# Side-chain replacements in a nanobody against a family 2 glycosyltransferase

The target is a glycosyltransferase family 2 protein from Bacillota, possibly a single domain of it.

Target sequence: MSKVSIIVPIYKVENFLGRCINSIVNQSYKNLEIILVDDGSPDKCGVMIDEYKKSDSRIISLHKKNGGLSDARNYGMKYVTGEYVFFLDSDDYIELDTIEYLVENIKKTMLT

Starting nanobody (the binder), numbered sequentially like the target: QVQLQESGGGLVQAGGSLRLSCAASGTIGYYLYAGWYRQAPGKERELVASIDDGGNIYYADSVKGRFTISRDNAKNTVYLQMNSLKPEDTAVYYCAVAGDFGDHTLWFIIYWGQGTQVTVSS

Predicted structure:
Amino acid sequence: MSKVSIIVPIYKVENFLGRCINSIVNQSYKNLEIILVDDGSPDKCGVMIDEYKKSDSRIISLHKKNGGLSDARNYGMKYVTGEYVFFLDSDDYIELDTIEYLVENIKKTMLT
Amino acid sequence: QVQLQESGGGLVQAGGSLRLSCAASGTIGYYLYAGWYRQAPGKERELVASIDDGGNIYYADSVKGRFTISRDNAKNTVYLQMNSLKPEDTAVYYCAVAGDFGDHTLWFIIYWGQGTQVTVSS
């Protein structure tokens, strides 16, 4: 089963972050590497991702000085070990079967 | 289909130099990222150096000033020049290349090399 690395850059989203992270943790596709990158958030996001790390061993919580979205994504790439990478905005969320669907789509394309 | 061929590893005495090469064959539509990672026994894989499509270069603090990443676009090859090698640099080194799947999709595949052993003796 291929590993999927999900990188979530995080800045000033304390009111949305919980729904985002929970949507990842509860994915039907289980072989995930969940890379949460706190981009120097001034709110509670930094504490929140450290707490989520305690409850799910697939989570890597990272903290850096603010550098913007692109810089935070590149920071997350430092920890990638998966064969697929998915960037998710921290104020968004995904359906339960999103990653499973994407992986299946790639396999169909490779078979044709 | 992209295939990566790594070369240049081996055994070297402390203070020596090695140059790793990673040649990509096949079609890469457009790369977003090329990087060298390493993994020592019992340790997590770590990023050593990377270069992105904007020319931004990263080095891990442990190698800064000693290692240089470069790319030869004509040969579709990524290099890691490793100088002043230390026993702590002993690891399997992996090349990684990520291509763009078009437009603005946030979903992409990373192609990993099979790894090349670097051993630095004291």

Every structure and binding effect described here is a computed prediction, not a measurement.

1. With Y33V and F108Y in the binder, engagement with the target likely fades. In the starting design, Y33 in CDR1 rests against target M77, while F108 in CDR3 forms a backbone hydrogen bond with target V85 and leans on target F87. The variant has no reliable modelled pose. Valine may be too short to reach the methionine, but the two replacements cannot be judged separately. Neither is kept.

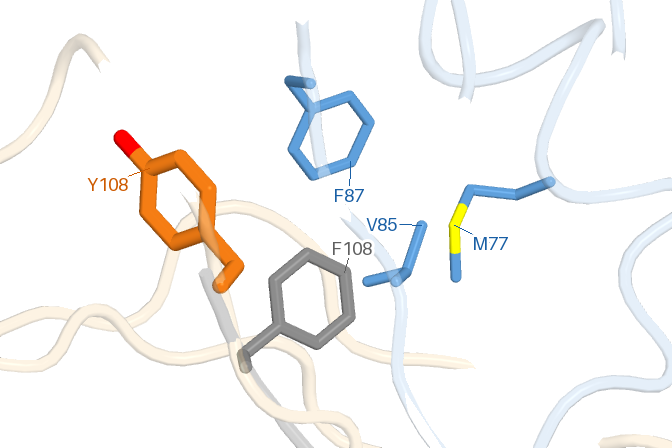
F108Y is shown with target M77, V85 and F87; in all close-ups the old side chain is gray, the new one orange and the target's residues blue. Throughout, dashed lines are the polar contacts of just the one model drawn; only those that persist from model to model count as bonds in the text.

2. As long as L106P is included, the binder is expected to underperform the starting design. L106 in CDR3 only grazes target F87, yet with proline there the model finds no dependable placement. Proline restricts the backbone and lacks an amide hydrogen, so it may disturb how this stretch lines up with the target's strand. Leucine stays.

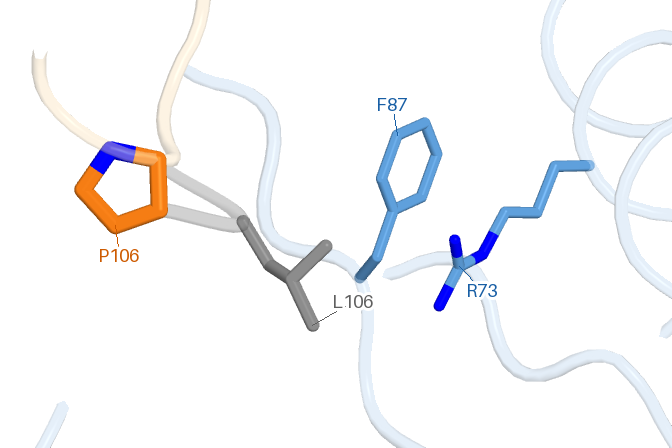
L106P is shown near target R73 and F87, with the variant laid onto the earlier design's pose.

3. With Y33L and I110H in place, predicted binding is far weaker than for the starting design. Y33 originally meets target M77, and I110 in CDR3 lies against target V85. The variant's pose is uncertain. Losing an aromatic ring and putting a polar one beside a valine could both be costly, and the pair is dropped.

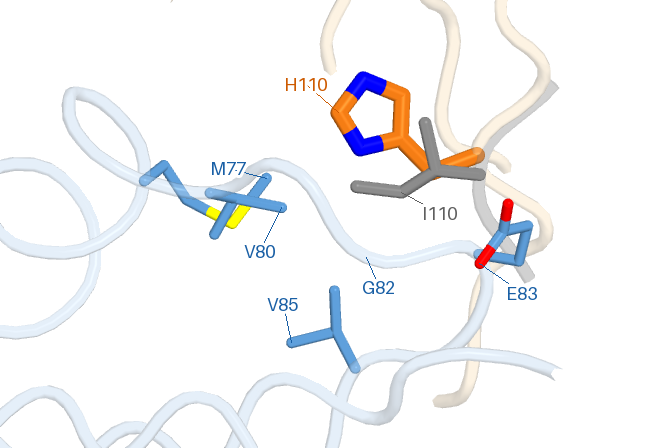
I110H is shown near target M77, V80, G82, E83 and V85, with the variant laid onto the earlier design's pose.

4. With Y33V and Y58D installed, the nanobody is predicted to be a far inferior binder. The replacements remove the rings that lie against target M77 and, from CDR2, target K78, and no trustworthy pose emerges. Aspartate might seem a natural partner for lysine, but it offers little surface to the lysine's hydrocarbon stem. Its effect is entangled with that of Y33V, and both are discarded.

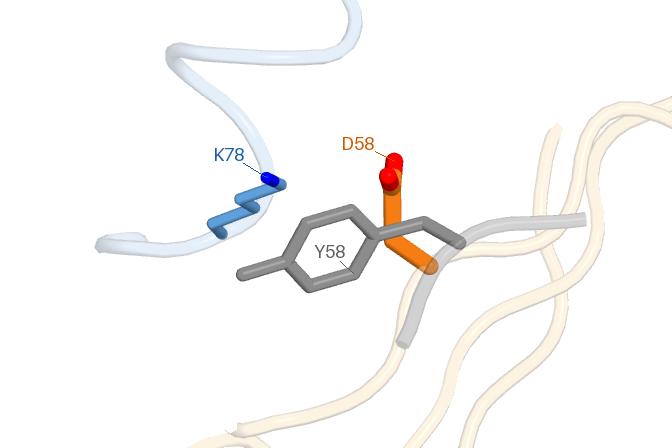
Y58D is shown beside target K78.

5. With W107L and F108Y, engagement likely remains steady. W107 in CDR3 contacts target F86 and L102; leucine keeps these and also meets target Y84, V103 and I106. Y108 preserves the backbone bond to target V85 and the contact with target F87, and now nestles against V85 too. Binder L106 picks up target F86. A longer roster of contacts need not mean a better design, and the starting sequence remains the best design so far.

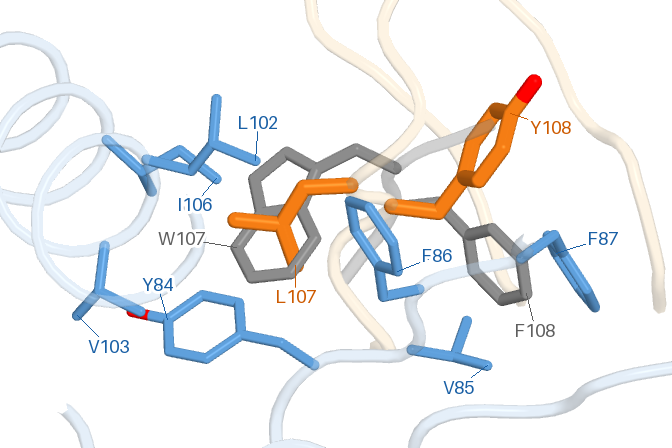
W107L and F108Y are shown among target Y84, V85, F86, F87, L102, V103 and I106.

6. As long as F108Y, I109K and I110Y are included, the binder is expected to fall behind the starting design. The original CDR3 residues cover target F87, Y84, I106 and V85, whereas the variant cannot be placed with confidence. Since F108Y was tolerated in variant 5, suspicion falls on the charge at 109 or the bulky ring at 110. None is retained.

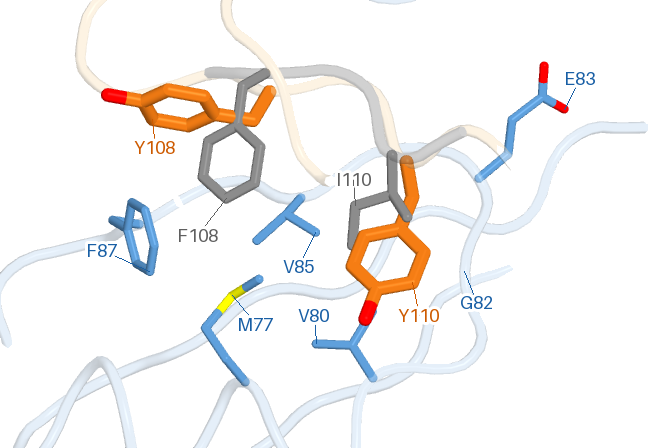
I110Y and F108Y are shown with target M77, V80, G82, E83, V85 and F87.

7. With Y33F and W107Y in place, predicted binding is about the same as for the starting design. F33 still meets target M77, and Y107 still meets target F86 and L102. Both replacements keep an aromatic ring against nonpolar neighbors, and the hydroxyl at 33 appears dispensable. The starting design is kept.

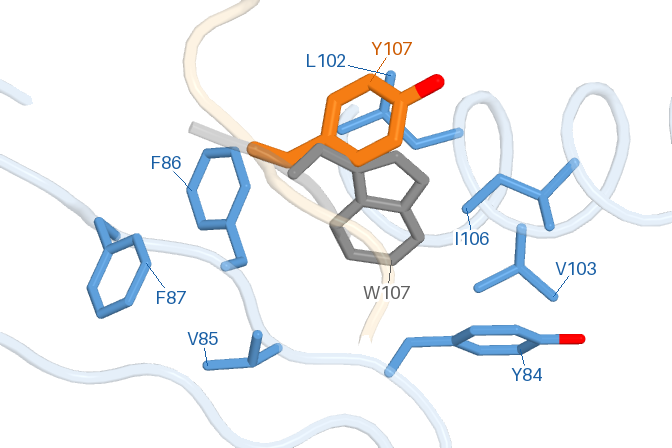
W107Y is shown among target Y84, V85, F86, F87, L102, V103 and I106.

8. With Y58M, F108Y and I109R installed, the nanobody is predicted to be a far superior binder. Y58 met only target K78, while the flexible methionine spreads along the target helix over N74, Y75 and K78. Y108 keeps its backbone bond and lies against target V85 as well as F87. R109 holds target Y84 and trades target I106 for M110, plausibly using its long hydrocarbon stem. Framework Y37 of the binder also gains target K78. No replacement can claim the credit alone, and all three enter the best design so far.

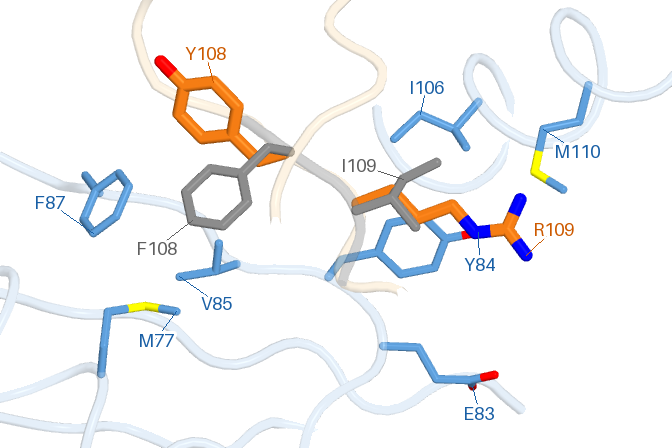
F108Y and I109R are shown with target M77, E83, Y84, V85, F87, I106 and M110.

9. With N56L and I110R, engagement likely fades sharply relative to variant 8. N56 in CDR2 only brushes target S70 and N74. I110, however, is now nested among target V80, E83, Y84 and V85, with a backbone hydrogen bond to E83. The variant has no credible pose. Forcing a charge into that largely nonpolar niche is the likelier cause, and both replacements are dropped.

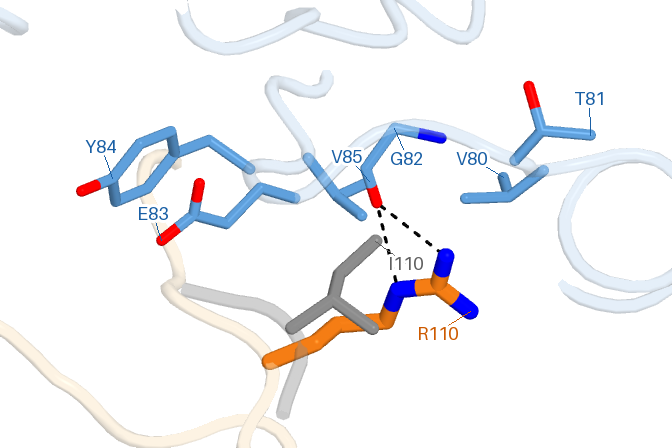
I110R is shown with target V80, T81, G82, E83, Y84 and V85.

10. As long as D52E, W107F and I110K are included, the binder is expected to trail the best design so far by a wide margin. D52 in CDR2 hydrogen-bonds to target N74, W107 spans target V4, Y84, F86, L102, V103 and I106, and I110 fills its niche by target V85. The model cannot settle on a pose. Any of the three could contribute, though every variant that replaces I110 has fared poorly. Variant 8 stands.

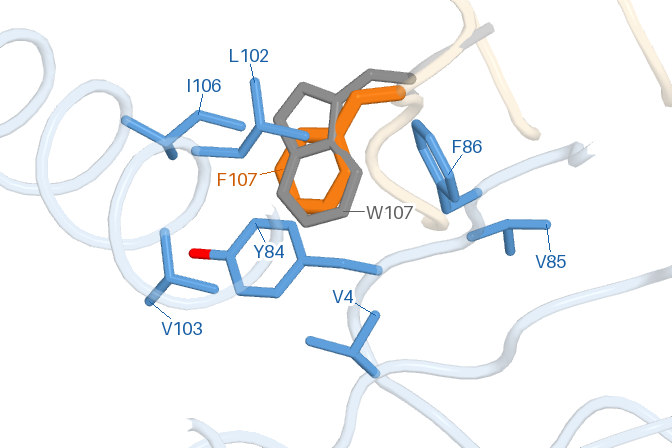
W107F is shown among target V4, Y84, V85, F86, L102, V103 and I106.

11. With L106N in place, predicted binding is stronger than for the best design so far. Leucine lay against target F87 and shared a backbone hydrogen bond with it. Asparagine keeps both interactions, touches target F86, and adds a hydrogen bond from its side chain to the F87 backbone. A small amide seems well suited to an exposed strand edge, whose backbone offers polar partners. This lone replacement earns the credit and is carried forward.

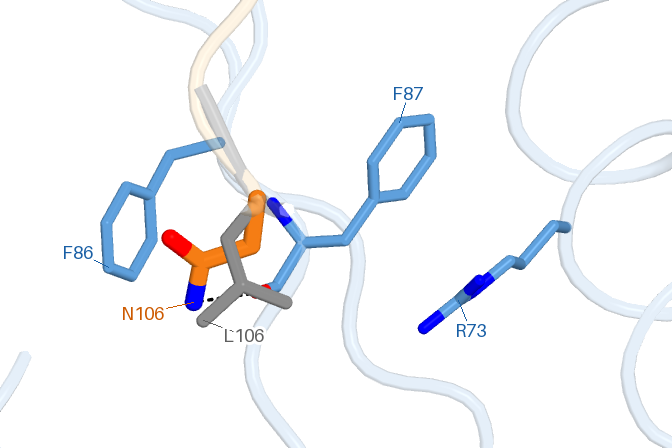
L106N is shown with target R73, F86 and F87.

12. With L32Y and A98L installed, the nanobody is predicted to be a better binder than variant 11. Y32 in CDR1 contacts target F87, as leucine did. A98 in CDR3 scarcely reached target M77, whereas L98 bridges target M77, V85 and F87, plausibly filling a gap between helix and strand. Binder Y33 gains target N74, and binder W107 gains target V85. Binder Y37, D52 and N106 lose close contact with target K78, N74 and F86, respectively. Both replacements are kept, their separate shares unknown.

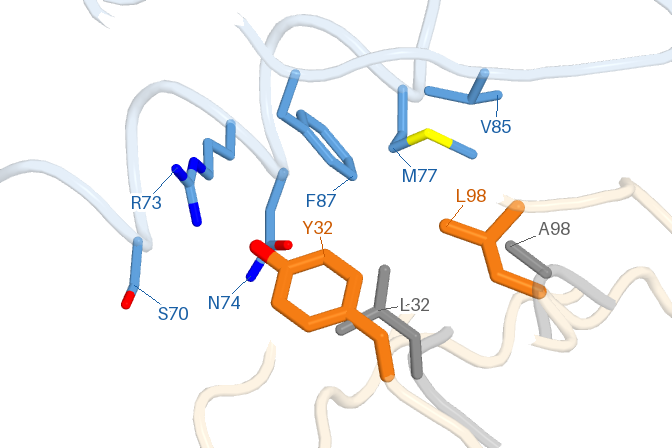
A98L and L32Y are shown with target S70, R73, N74, M77, V85 and F87.

13. With D52R, engagement likely falls steeply from that of variant 12. Aspartate hydrogen-bonds to target N74; arginine only lies against it and bonds to target S70 instead. Binder Y33 also loses N74. Gains by binder Y108 at target V85 and binder W112 at the backbone of target G82 do not compensate. The site appears to favor a short hydrogen-bond acceptor over a long, positive side chain, so D52 stays.

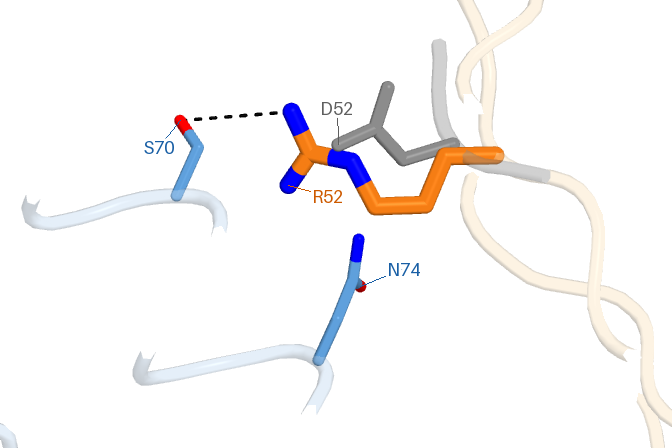
D52R is shown with target S70 and N74.

14. As long as Y33F, G54I and W107L are included, the binder is expected to underperform the best design so far. F33 keeps target M77 but loses N74, and I54 in CDR2 skims target S70 where glycine had no lasting contact. L107 gives up target V4 and V85, while binder T105 gains target L102 and binder N106 shifts toward target F86. Y33F and W107L each appeared in neutral variants earlier, so the cost may lie in losing glycine's flexibility, or in W107 mattering more in this design. All are dropped.

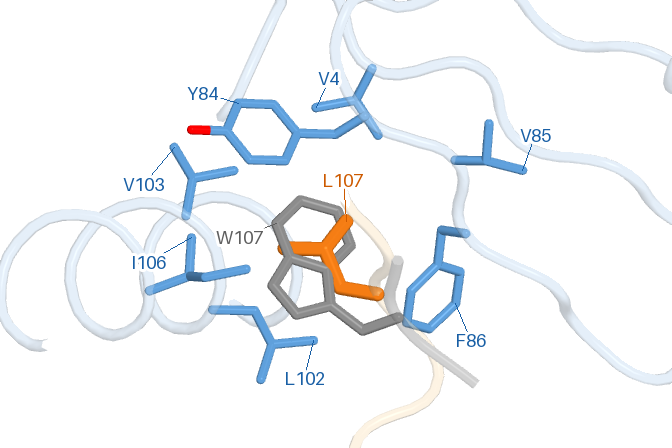
W107L is shown among target V4, Y84, V85, F86, L102, V103 and I106.

15. With Y32T, T105V and W107V in place, predicted binding is weaker than for the best design so far. T32 no longer reaches target F87, and V105 in CDR3 adds only a glancing contact with target F86. Of tryptophan's broad footprint, V107 retains just target F86 and I106. Binder F101 gains target M110, but valine probably leaves the hydrophobic patch underfilled. Variant 12 stands.

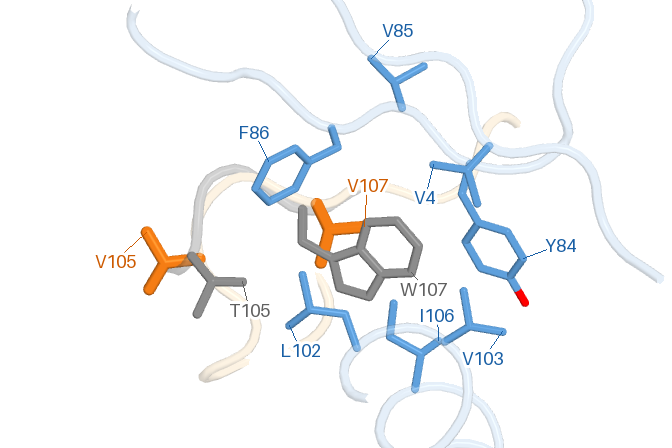
W107V and T105V are shown with target V4, Y84, V85, F86, L102, V103 and I106.

16. With Y33F and N56E installed, the nanobody is predicted to be an equivalent binder. F33 preserves the contacts with target N74 and M77, again suggesting that the ring matters more than the hydroxyl. N56 hardly touched target S70 and N74, while E56 lies against target S70 and D71. Repulsion from the negative D71 may offset that closer fit. Neither replacement is adopted.

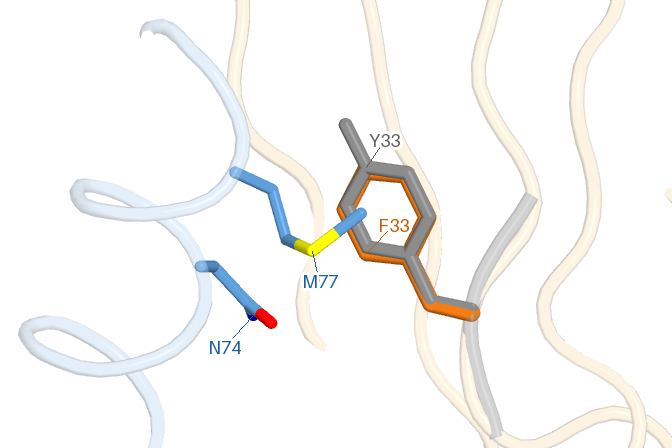
Y33F is shown with target N74 and M77.

17. With Y32A, T105K and R109K, engagement likely holds level. A32 loses target F87, and K105 makes a faint new contact with target F86. Like arginine, K109 lies against target Y84, and it adds a salt bridge to target E83, although binder F101 loses Y84. Either these changes cancel or each matters little, so the ring at 32 seems not to be essential. The best design so far is unchanged.

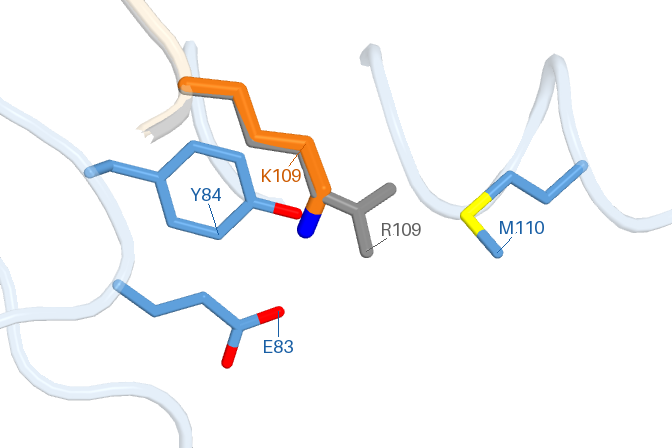
R109K is shown with target E83, Y84 and M110.

18. As long as Y33L and W107Y are included, the binder is expected to lag behind the best design so far. L33 only grazes target N74 and M77, which tyrosine covered well. Y107 keeps tryptophan's contacts except target V85. Binder I110 loses target V80, while binder Y111 gains target M110. W107Y was tolerated alongside F33 in variant 7, so the missing ring at 33 is the likelier cause. Neither replacement is kept.

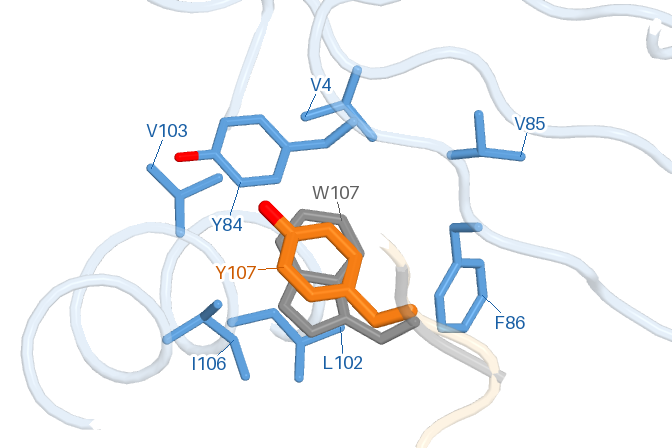
W107Y is shown among target V4, Y84, V85, F86, L102, V103 and I106.

The best design overall is variant 12, carrying L32Y, Y58M, A98L, L106N, F108Y and I109R. It has a confidently modelled interface and is predicted to bind far better than the starting design.

Final sequence: QVQLQESGGGLVQAGGSLRLSCAASGTIGYYYYAGWYRQAPGKERELVASIDDGGNIMYADSVKGRFTISRDNAKNTVYLQMNSLKPEDTAVYYCAVLGDFGDHTNWYRIYWGQGTQVTVSS

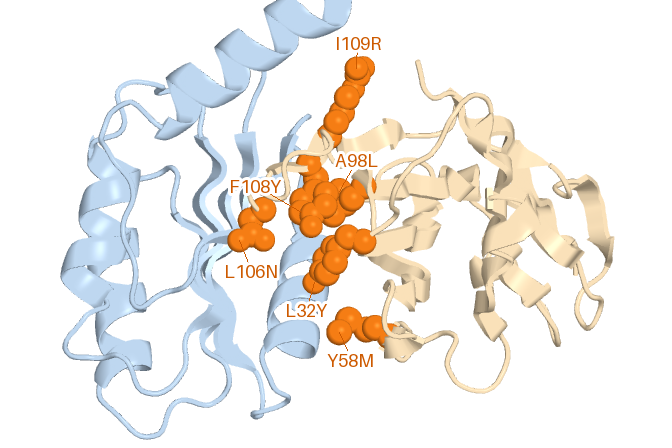
The final complex is shown with the target pale blue, the binder pale orange and the side chains that differ from the start as orange spheres.

The predictions favor a binder whose CDR3 runs along target E83 to F87, with backbone hydrogen bonds from positions 106, 108 and 110. Asparagine suits 106, and tyrosine works at 108. Position 107 needs a sizable hydrophobic side chain for the patch around target F86, L102 and I106; nothing tried improves on tryptophan. Leucine at 98 fits between target M77, V85 and F87, and isoleucine at 110 fits by target V80 and V85. Arginine or lysine can serve at 109, beside target Y84.

Along the target helix bearing N74, M77 and K78, the predictions favor an aromatic ring at binder position 33, aspartate at 52 and methionine at 58, supported by framework Y37 and L47. They argue directly against proline at 106 and arginine at 52. On the less certain evidence of combined replacements, they also disfavor valine or leucine at 33, aspartate at 58, valine at 107, and positively charged or aromatic side chains at 110.